# A minibinder against a SnoaL-like domain

The target was a SnoaL-like domain-containing protein from Gammaproteobacteria, and the starting design was a 64-residue minibinder.

Target sequence: MTPKQVVLGFWDAMRSNDFAKASDWLAADFEGYWPQSSELTVGRDNFTAVNAEYPANGVWEFALNSIVCEGDTVVTDVSVTDSVLKGRVITFHTVVDGLIQKQTEFWPDPFEAPAWRSQWIQVVSNN

Starting design: MTEEEKELIDEILEELMKELREVSRRARANGNNNSEEDIAKYRALVRLIRLLAKRRGWGFFLFQ

Co-folded model of the target and the binder:
Amino acid sequence: MTPKQVVLGFWDAMRSNDFAKASDWLAADFEGYWPQSSELTVGRDNFTAVNAEYPANGVWEFALNSIVCEGDTVVTDVSVTDSVLKGRVITFHTVVDGLIQKQTEFWPDPFEAPAWRSQWIQVVSNN
Amino acid sequence: MTEEEKELIDEILEELMKELREVSRRARANGNNNSEEDIAKYRALVRLIRLLAKRRGWGFFLFQ
């Protein structure tokens, strides 16, 4: 499988909300890193637990907005929602031997458009 | 912000997160058939947590 196909399979598995199933796409020594909090999670079981314990209004929906690939690096822009929260995650996946070896994830928070530049900006819907 | 203010915010966040997790467990058990009461409670909790996380300079999604 190409790195792109591996990452697409991972996100399809995430849509099931069976995070143990999604973890089958990860290397056994997988590393997930969040630069925003300086947190590192290691291994399939920790990946599964973090996702399963994250609060939700039912199930998470994942929608792939963009995917870009170069070599073994795949970058995904994914919208997530539980019908109450609306988030967006930017993930850099490193694929080795048909498995995701590493991820670096950014979880930007929305904020109100600053007034100082409003004359040059339109505020648009972000569904 | 004083250390005492940070401690108070963190205590409140801890209690709000406990409540959010409880609502989340019910929501997951209901498979997206959440009661109107639980949906409203979830929405209120995430709003409060977001405001307090912002006071602490933390990202809401990663804090949770």

Every structure and binding effect described here was predicted by computation, not measured.

The binder presented two helices and a C-terminal tail. On helix 1, L20, S24, A27 and R28 lay along the target's Y54–N57 loop. On helix 2, Y42 hydrogen-bonded to target D82 and the N57 backbone, while R43 and V46 met target V84 and L85. Tail residues F60, F61, L62 and Q64 covered a surface including target W34, Y54, L85 and W107. Each candidate was made from, and compared with, the best design so far, called the incumbent.

## 1. W58Y

Binder W58, in the tail, only grazed target D109. With tyrosine the modelled interface improved, and the edit was kept. Y58 was equally peripheral, but binder N32 gained contact with target G58, and binder Q64 a hydrogen bond to target Y54, suggesting an indirect benefit.

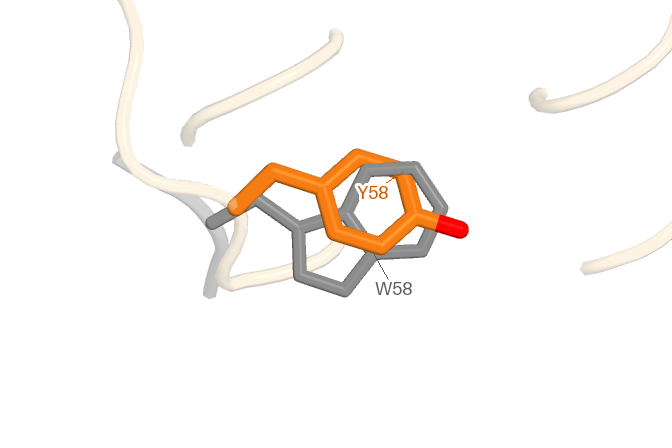
W58Y, with the old side chain gray and the new orange; target residues, blue in other close-ups, are too distant to appear. Throughout, dashed lines are the polar contacts of just the one model drawn; the text counts only contacts that most of the models share.

## 2. R21F

R21 on helix 1 lightly brushed target P55. The candidate scored below the incumbent. Phenylalanine did settle against the proline, usually a compatible pairing, so the contacts left the loss unexplained.

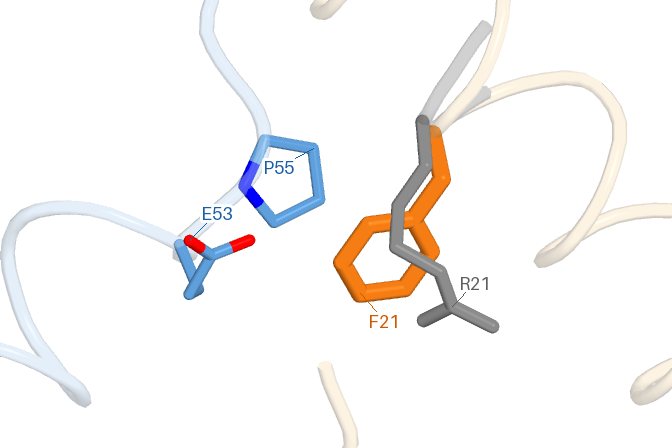
R21F beside target E53 and P55.

## 3. R43N

R43 on helix 2 rested against target V84. Asparagine was computed to be unfavorable. It retained that contact, but binder Q64 lost its hydrogen bond to target Y54. A short amide may suit valine less than arginine's long aliphatic stem does.

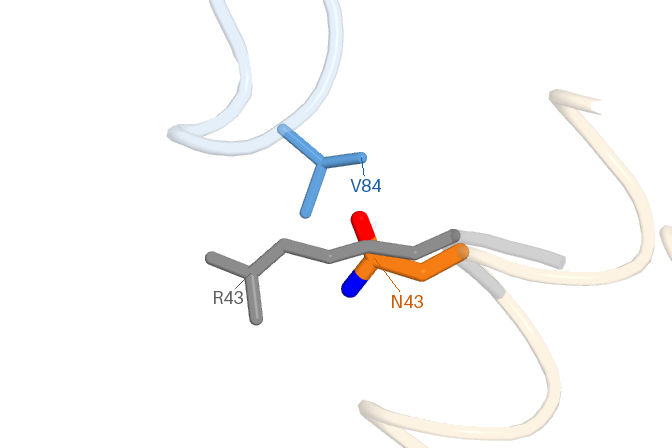
R43N beside target V84.

## 4. V46F/F60M/F61D

Binder V46 and F60 touched target L85, while binder F61 lay against target K86, G87 and W107. The modelled interface deteriorated severely, and no reliable binding mode emerged. Placing a carboxylate in an aromatic ring's site was a plausible cause, though the edits were not separated.

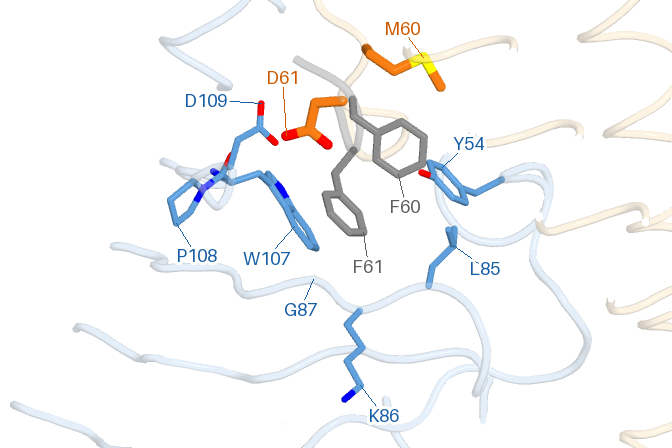
F61D and F60M among target Y54, L85, K86, G87, W107 and D109.

## 5. Q64I

The binder's terminal Q64 touched and hydrogen-bonded to target Y54. Isoleucine was predicted to be helpful and was carried forward. It kept the contact without the bond, suggesting that nonpolar surface against the ring mattered more.

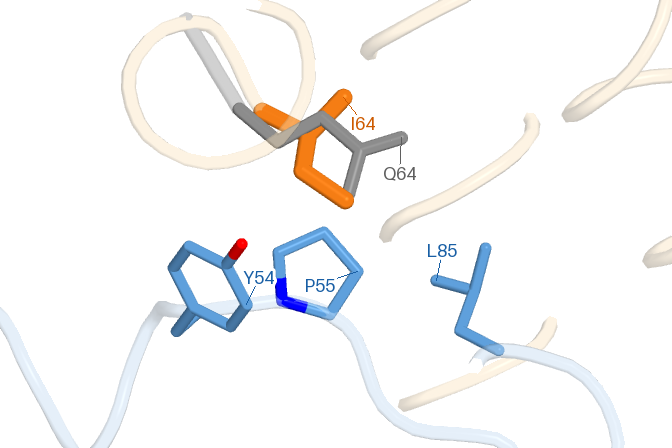
Q64I with target Y54, P55 and L85.

## 6. M17F

M17 on helix 1 made glancing contact with target P55. This candidate scored far below the incumbent. F17 found no lasting partner on the target, and losing so marginal a contact hardly explained the drop.

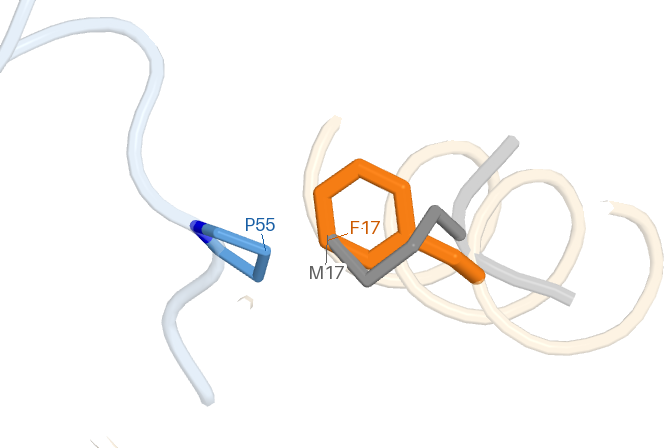
M17F near target P55.

## 7. L62V

Binder L62 nestled against target W34, Q36 and W107. Valine was predicted to be harmless but was not adopted. It reached the same partners, and binder F61 gained contact with target W60, so a smaller aliphatic group apparently sufficed.

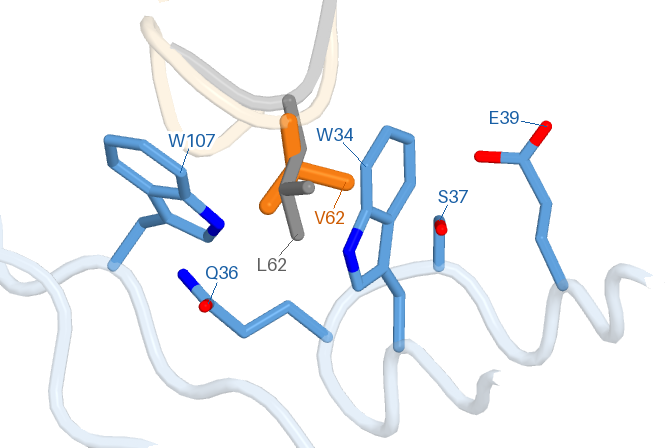
L62V with target W34, Q36 and W107.

## 8. E11A/N32G/R43I/F61L

Binder E11 had no stable target contact, and N32 and R43 touched target V59 and V84, respectively. Binder F61 met target L85, K86, G87 and W107. The candidate scored about level with the incumbent, which stayed.

Binder I43 still met target V84, while G32 only skimmed target G58. Binder L61 kept just W107 of those packing partners but added a backbone hydrogen bond to target D109. Gains and losses may have cancelled.

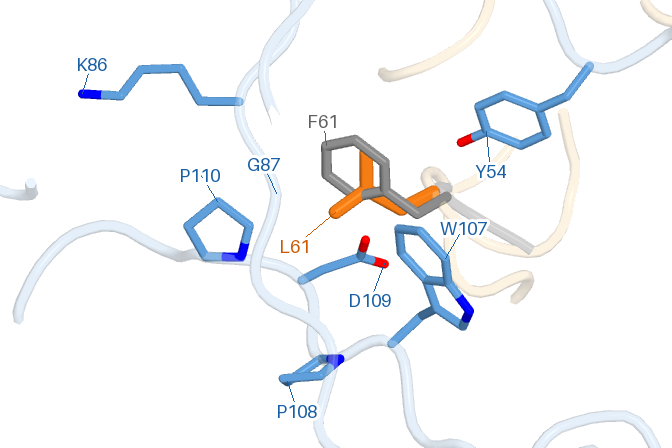
F61L with target Y54, K86, G87, W107 and D109.

## 9. L8I/A27S/R28K

On helix 1, L8 lay outside the interface, and A27 and R28 scarcely reached target G58 and A52. The combination was computed to be favorable and became the incumbent.

Binder S27 met target N57 and hydrogen-bonded to the G58 backbone. Binder K28 lay against target A56 and bonded to the backbone of target A52 and Y54, while I8 remained uninvolved. Polar side chains pairing with exposed backbone probably helped, although no edit was tested alone.

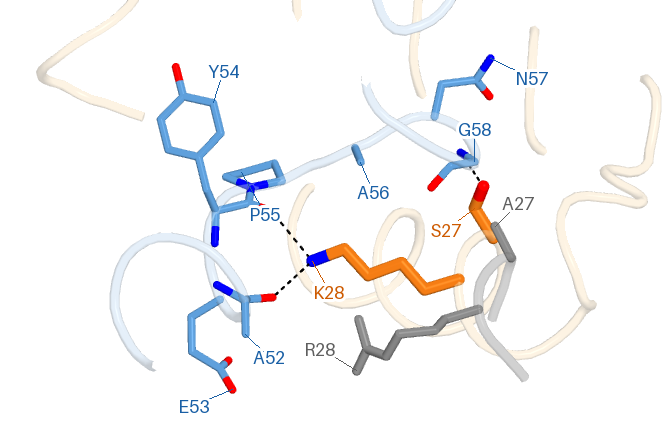
R28K and A27S along target A52 through G58.

## 10. K28M/Y42A/L62V

Binder K28 held its new backbone bonds, Y42 bridged target A56 and N57 to D82, V84 and L85, and L62 met target W34, Q36 and W107. The modelled interface deteriorated sharply.

Binder M28 merely brushed target A52, and A42 kept only target V84. Since L62V alone had been harmless, the loss of hydrogen bonds and packing at binder position 28, 42 or both was the likely cause.

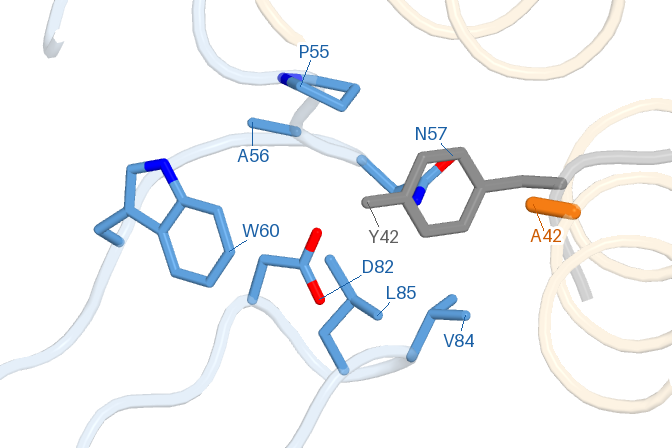
Y42A with target A56, N57, D82, V84 and L85.

## 11. S24T/F60L/F61L

Binder S24 touched target P55 and bonded to the A56 backbone, while the two phenylalanines together covered target L85 through G87 and W107. The edits were predicted to be very harmful.

T24 and L60 preserved their predecessors' contacts, but L61 lost target K86 and its backbone bond to target D109. Binder S27 and K28 also lost contacts. Small disturbances in helix and tail may have added up.

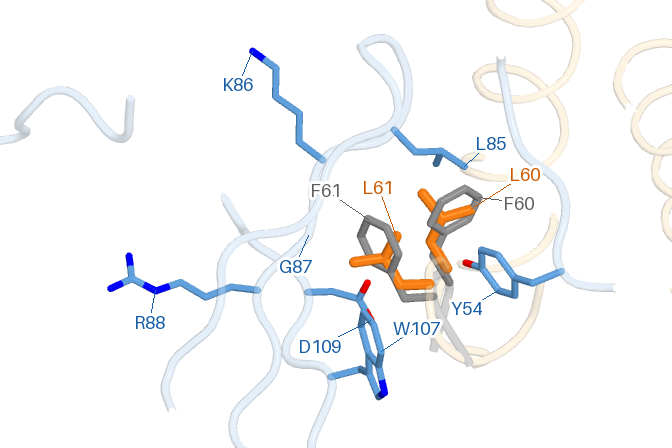
F61L and F60L with target L85, K86, G87, W107 and D109.

## 12. S27M

Binder S27 touched target N57 and hydrogen-bonded to the G58 backbone. Methionine scored below it. The N57 contact survived but the bond did not, pointing to a useful role for the hydroxyl.

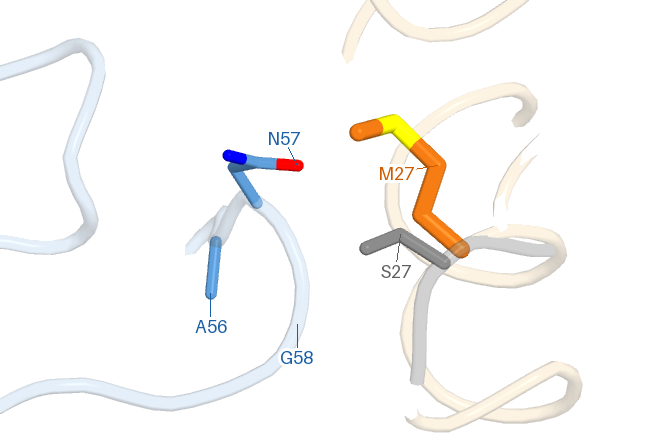
S27M beside target A56, N57 and G58.

## 13. F61D

Binder F61 lay against target L85 through G87 and W107, its backbone bonded to target Y54 and D109. Aspartate was computed to be strongly unfavorable. Only the Y54 bond and W107 contact remained, and the carboxylate sat near target D109. Charge repulsion probably compounded the lost packing.

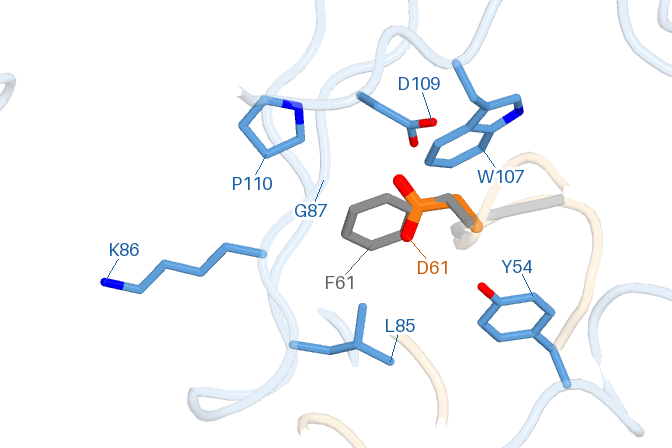
F61D with target Y54, K86, G87, W107 and D109.

## 14. Y58S

Binder Y58 had only a fringe contact with target D109. With serine the modelled interface deteriorated greatly. S58 made no stable contact and the binder shifted: F60 lost its bond to target D109, and F61 left target K86 and G87. A large ring here, whether tyrosine or tryptophan, may help position the tail.

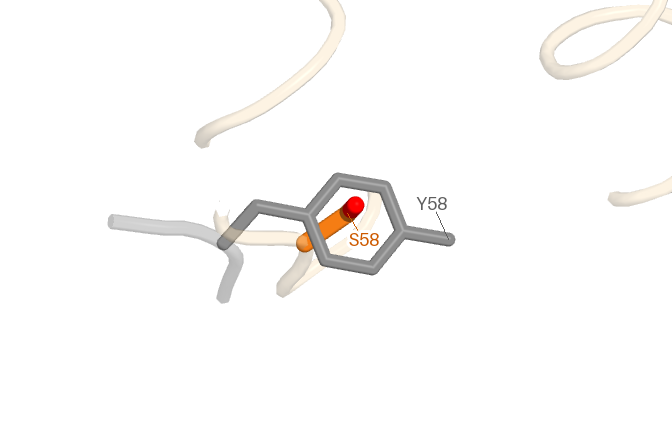
Y58S, with no target residue near enough to be drawn.

## 15. I64Q

Binder I64 leaned on target Y54. Restoring glutamine scored far below the incumbent. The hydrogen bond to Y54 returned, while binder F61 lost target L85. As in candidate 5, the site appeared to prefer a hydrophobic side chain to a polar bond.

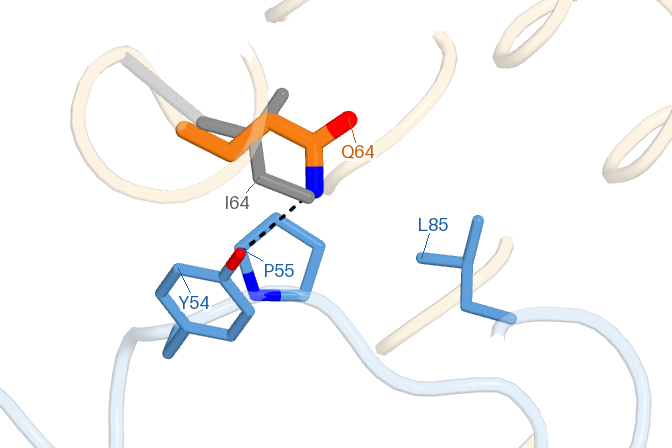
I64Q with target Y54, P55 and L85.

## 16. K28L

Binder K28 bonded to the backbone of target A52 and Y54 and touched target A56. Leucine was predicted to be harmful. It made no persistent contact, and binder S27 lost target N57. The site probably rewarded lysine's reach and its hydrogen-bond donor.

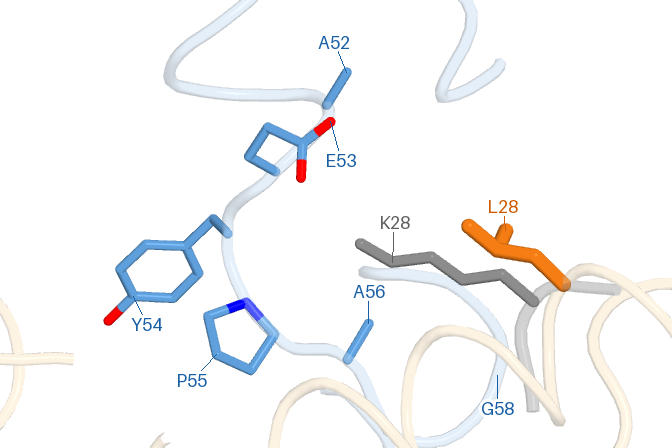
K28L with target A52, Y54 and A56.

## 17. N32G/D38E/L48E/I64L

In the binder, loop residue N32 skimmed target G58 and V59, D38 and L48 on helix 2 had no stable target partners, and I64 met target Y54. The modelled interface improved, and all four edits were kept.

Binder L64 reached target P55 as well as Y54, although F61 lost target L85. G32 stayed marginal, and neither glutamate engaged the target. Leucine's shape may have helped, but the other edits could also have contributed.

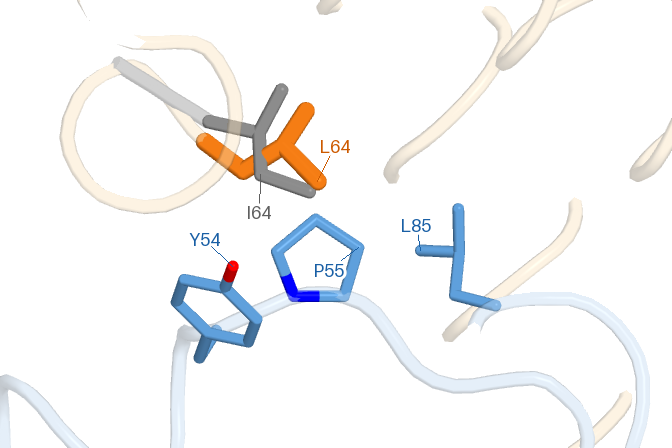
I64L with target Y54, P55 and L85.

## 18. S24I/R43F/F61V

Binder S24 bonded to the target's A56 backbone, R43 touched target V84, and F61 met target K86, G87 and W107. The set was computed to be highly unfavorable, and the binder could not be placed with confidence. Losing the hydroxyl, losing the ring or crowding V84 could each have contributed.

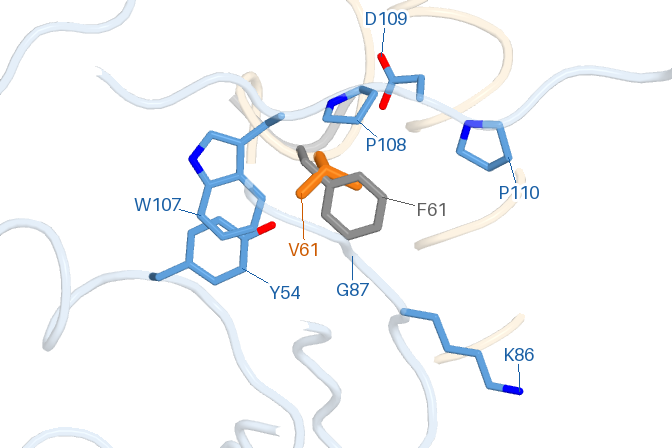
F61V with target Y54, K86, G87 and W107.

## 19. L20Q

L20 on helix 1 sat against target P55. Glutamine scored below the incumbent. It still touched the proline, but binder Y42 lost its bond to target N57 and its packing against target D82. A nonpolar contact here may help seat both helices.

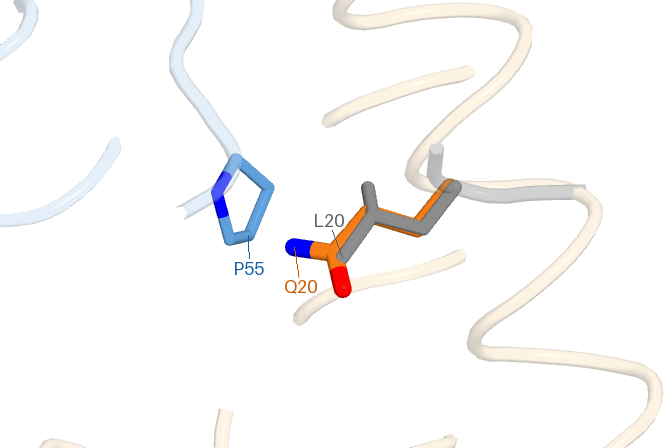
L20Q beside target P55.

## The final design and what the target wants

Candidate 17 was the best overall. Carrying L8I/A27S/R28K/N32G/D38E/L48E/W58Y/Q64L, it scored far above the start and had a confidently predicted interface.

Final design: MTEEEKEIIDEILEELMKELREVSRRSKANGGNNSEEEIAKYRALVREIRLLAKRRGYGFFLFL

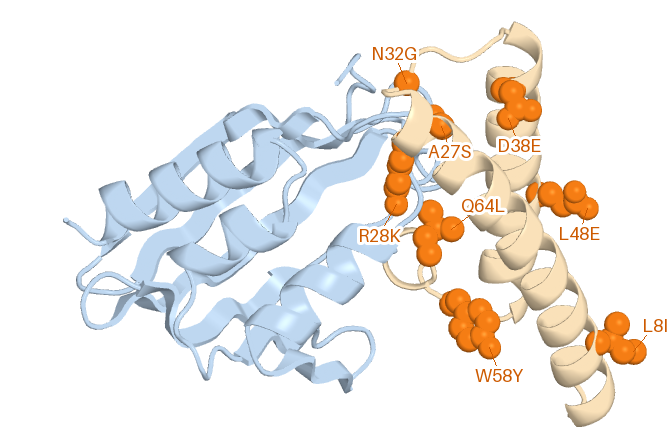
The final complex, with the target pale blue, the binder pale orange and side chains that differ from the start as orange spheres.

Along target A52–G58, the predictions favored a binder with nonpolar L20 against the proline and side chains that hydrogen-bond to backbone: small hydroxyls at 24 and 27, and lysine at 28. Binder Y42 linked this stretch to target D82, although neither it nor S24 was edited alone. Target V84 and L85 were met by the aliphatic surfaces of binder R43 and V46.

In the binder's tail, the predictions favored tyrosine at 58, phenylalanines at 60 and 61, leucine or valine at 62, and leucine or isoleucine at 64. Leucine at 61 was tolerated in one combination. They disfavored a negative charge at 61 near target D109, serine at 58, phenylalanine at 17 or 21, amides at 20, 43 or 64, and nonpolar replacements for the hydrogen-bonding residues at 27 and 28.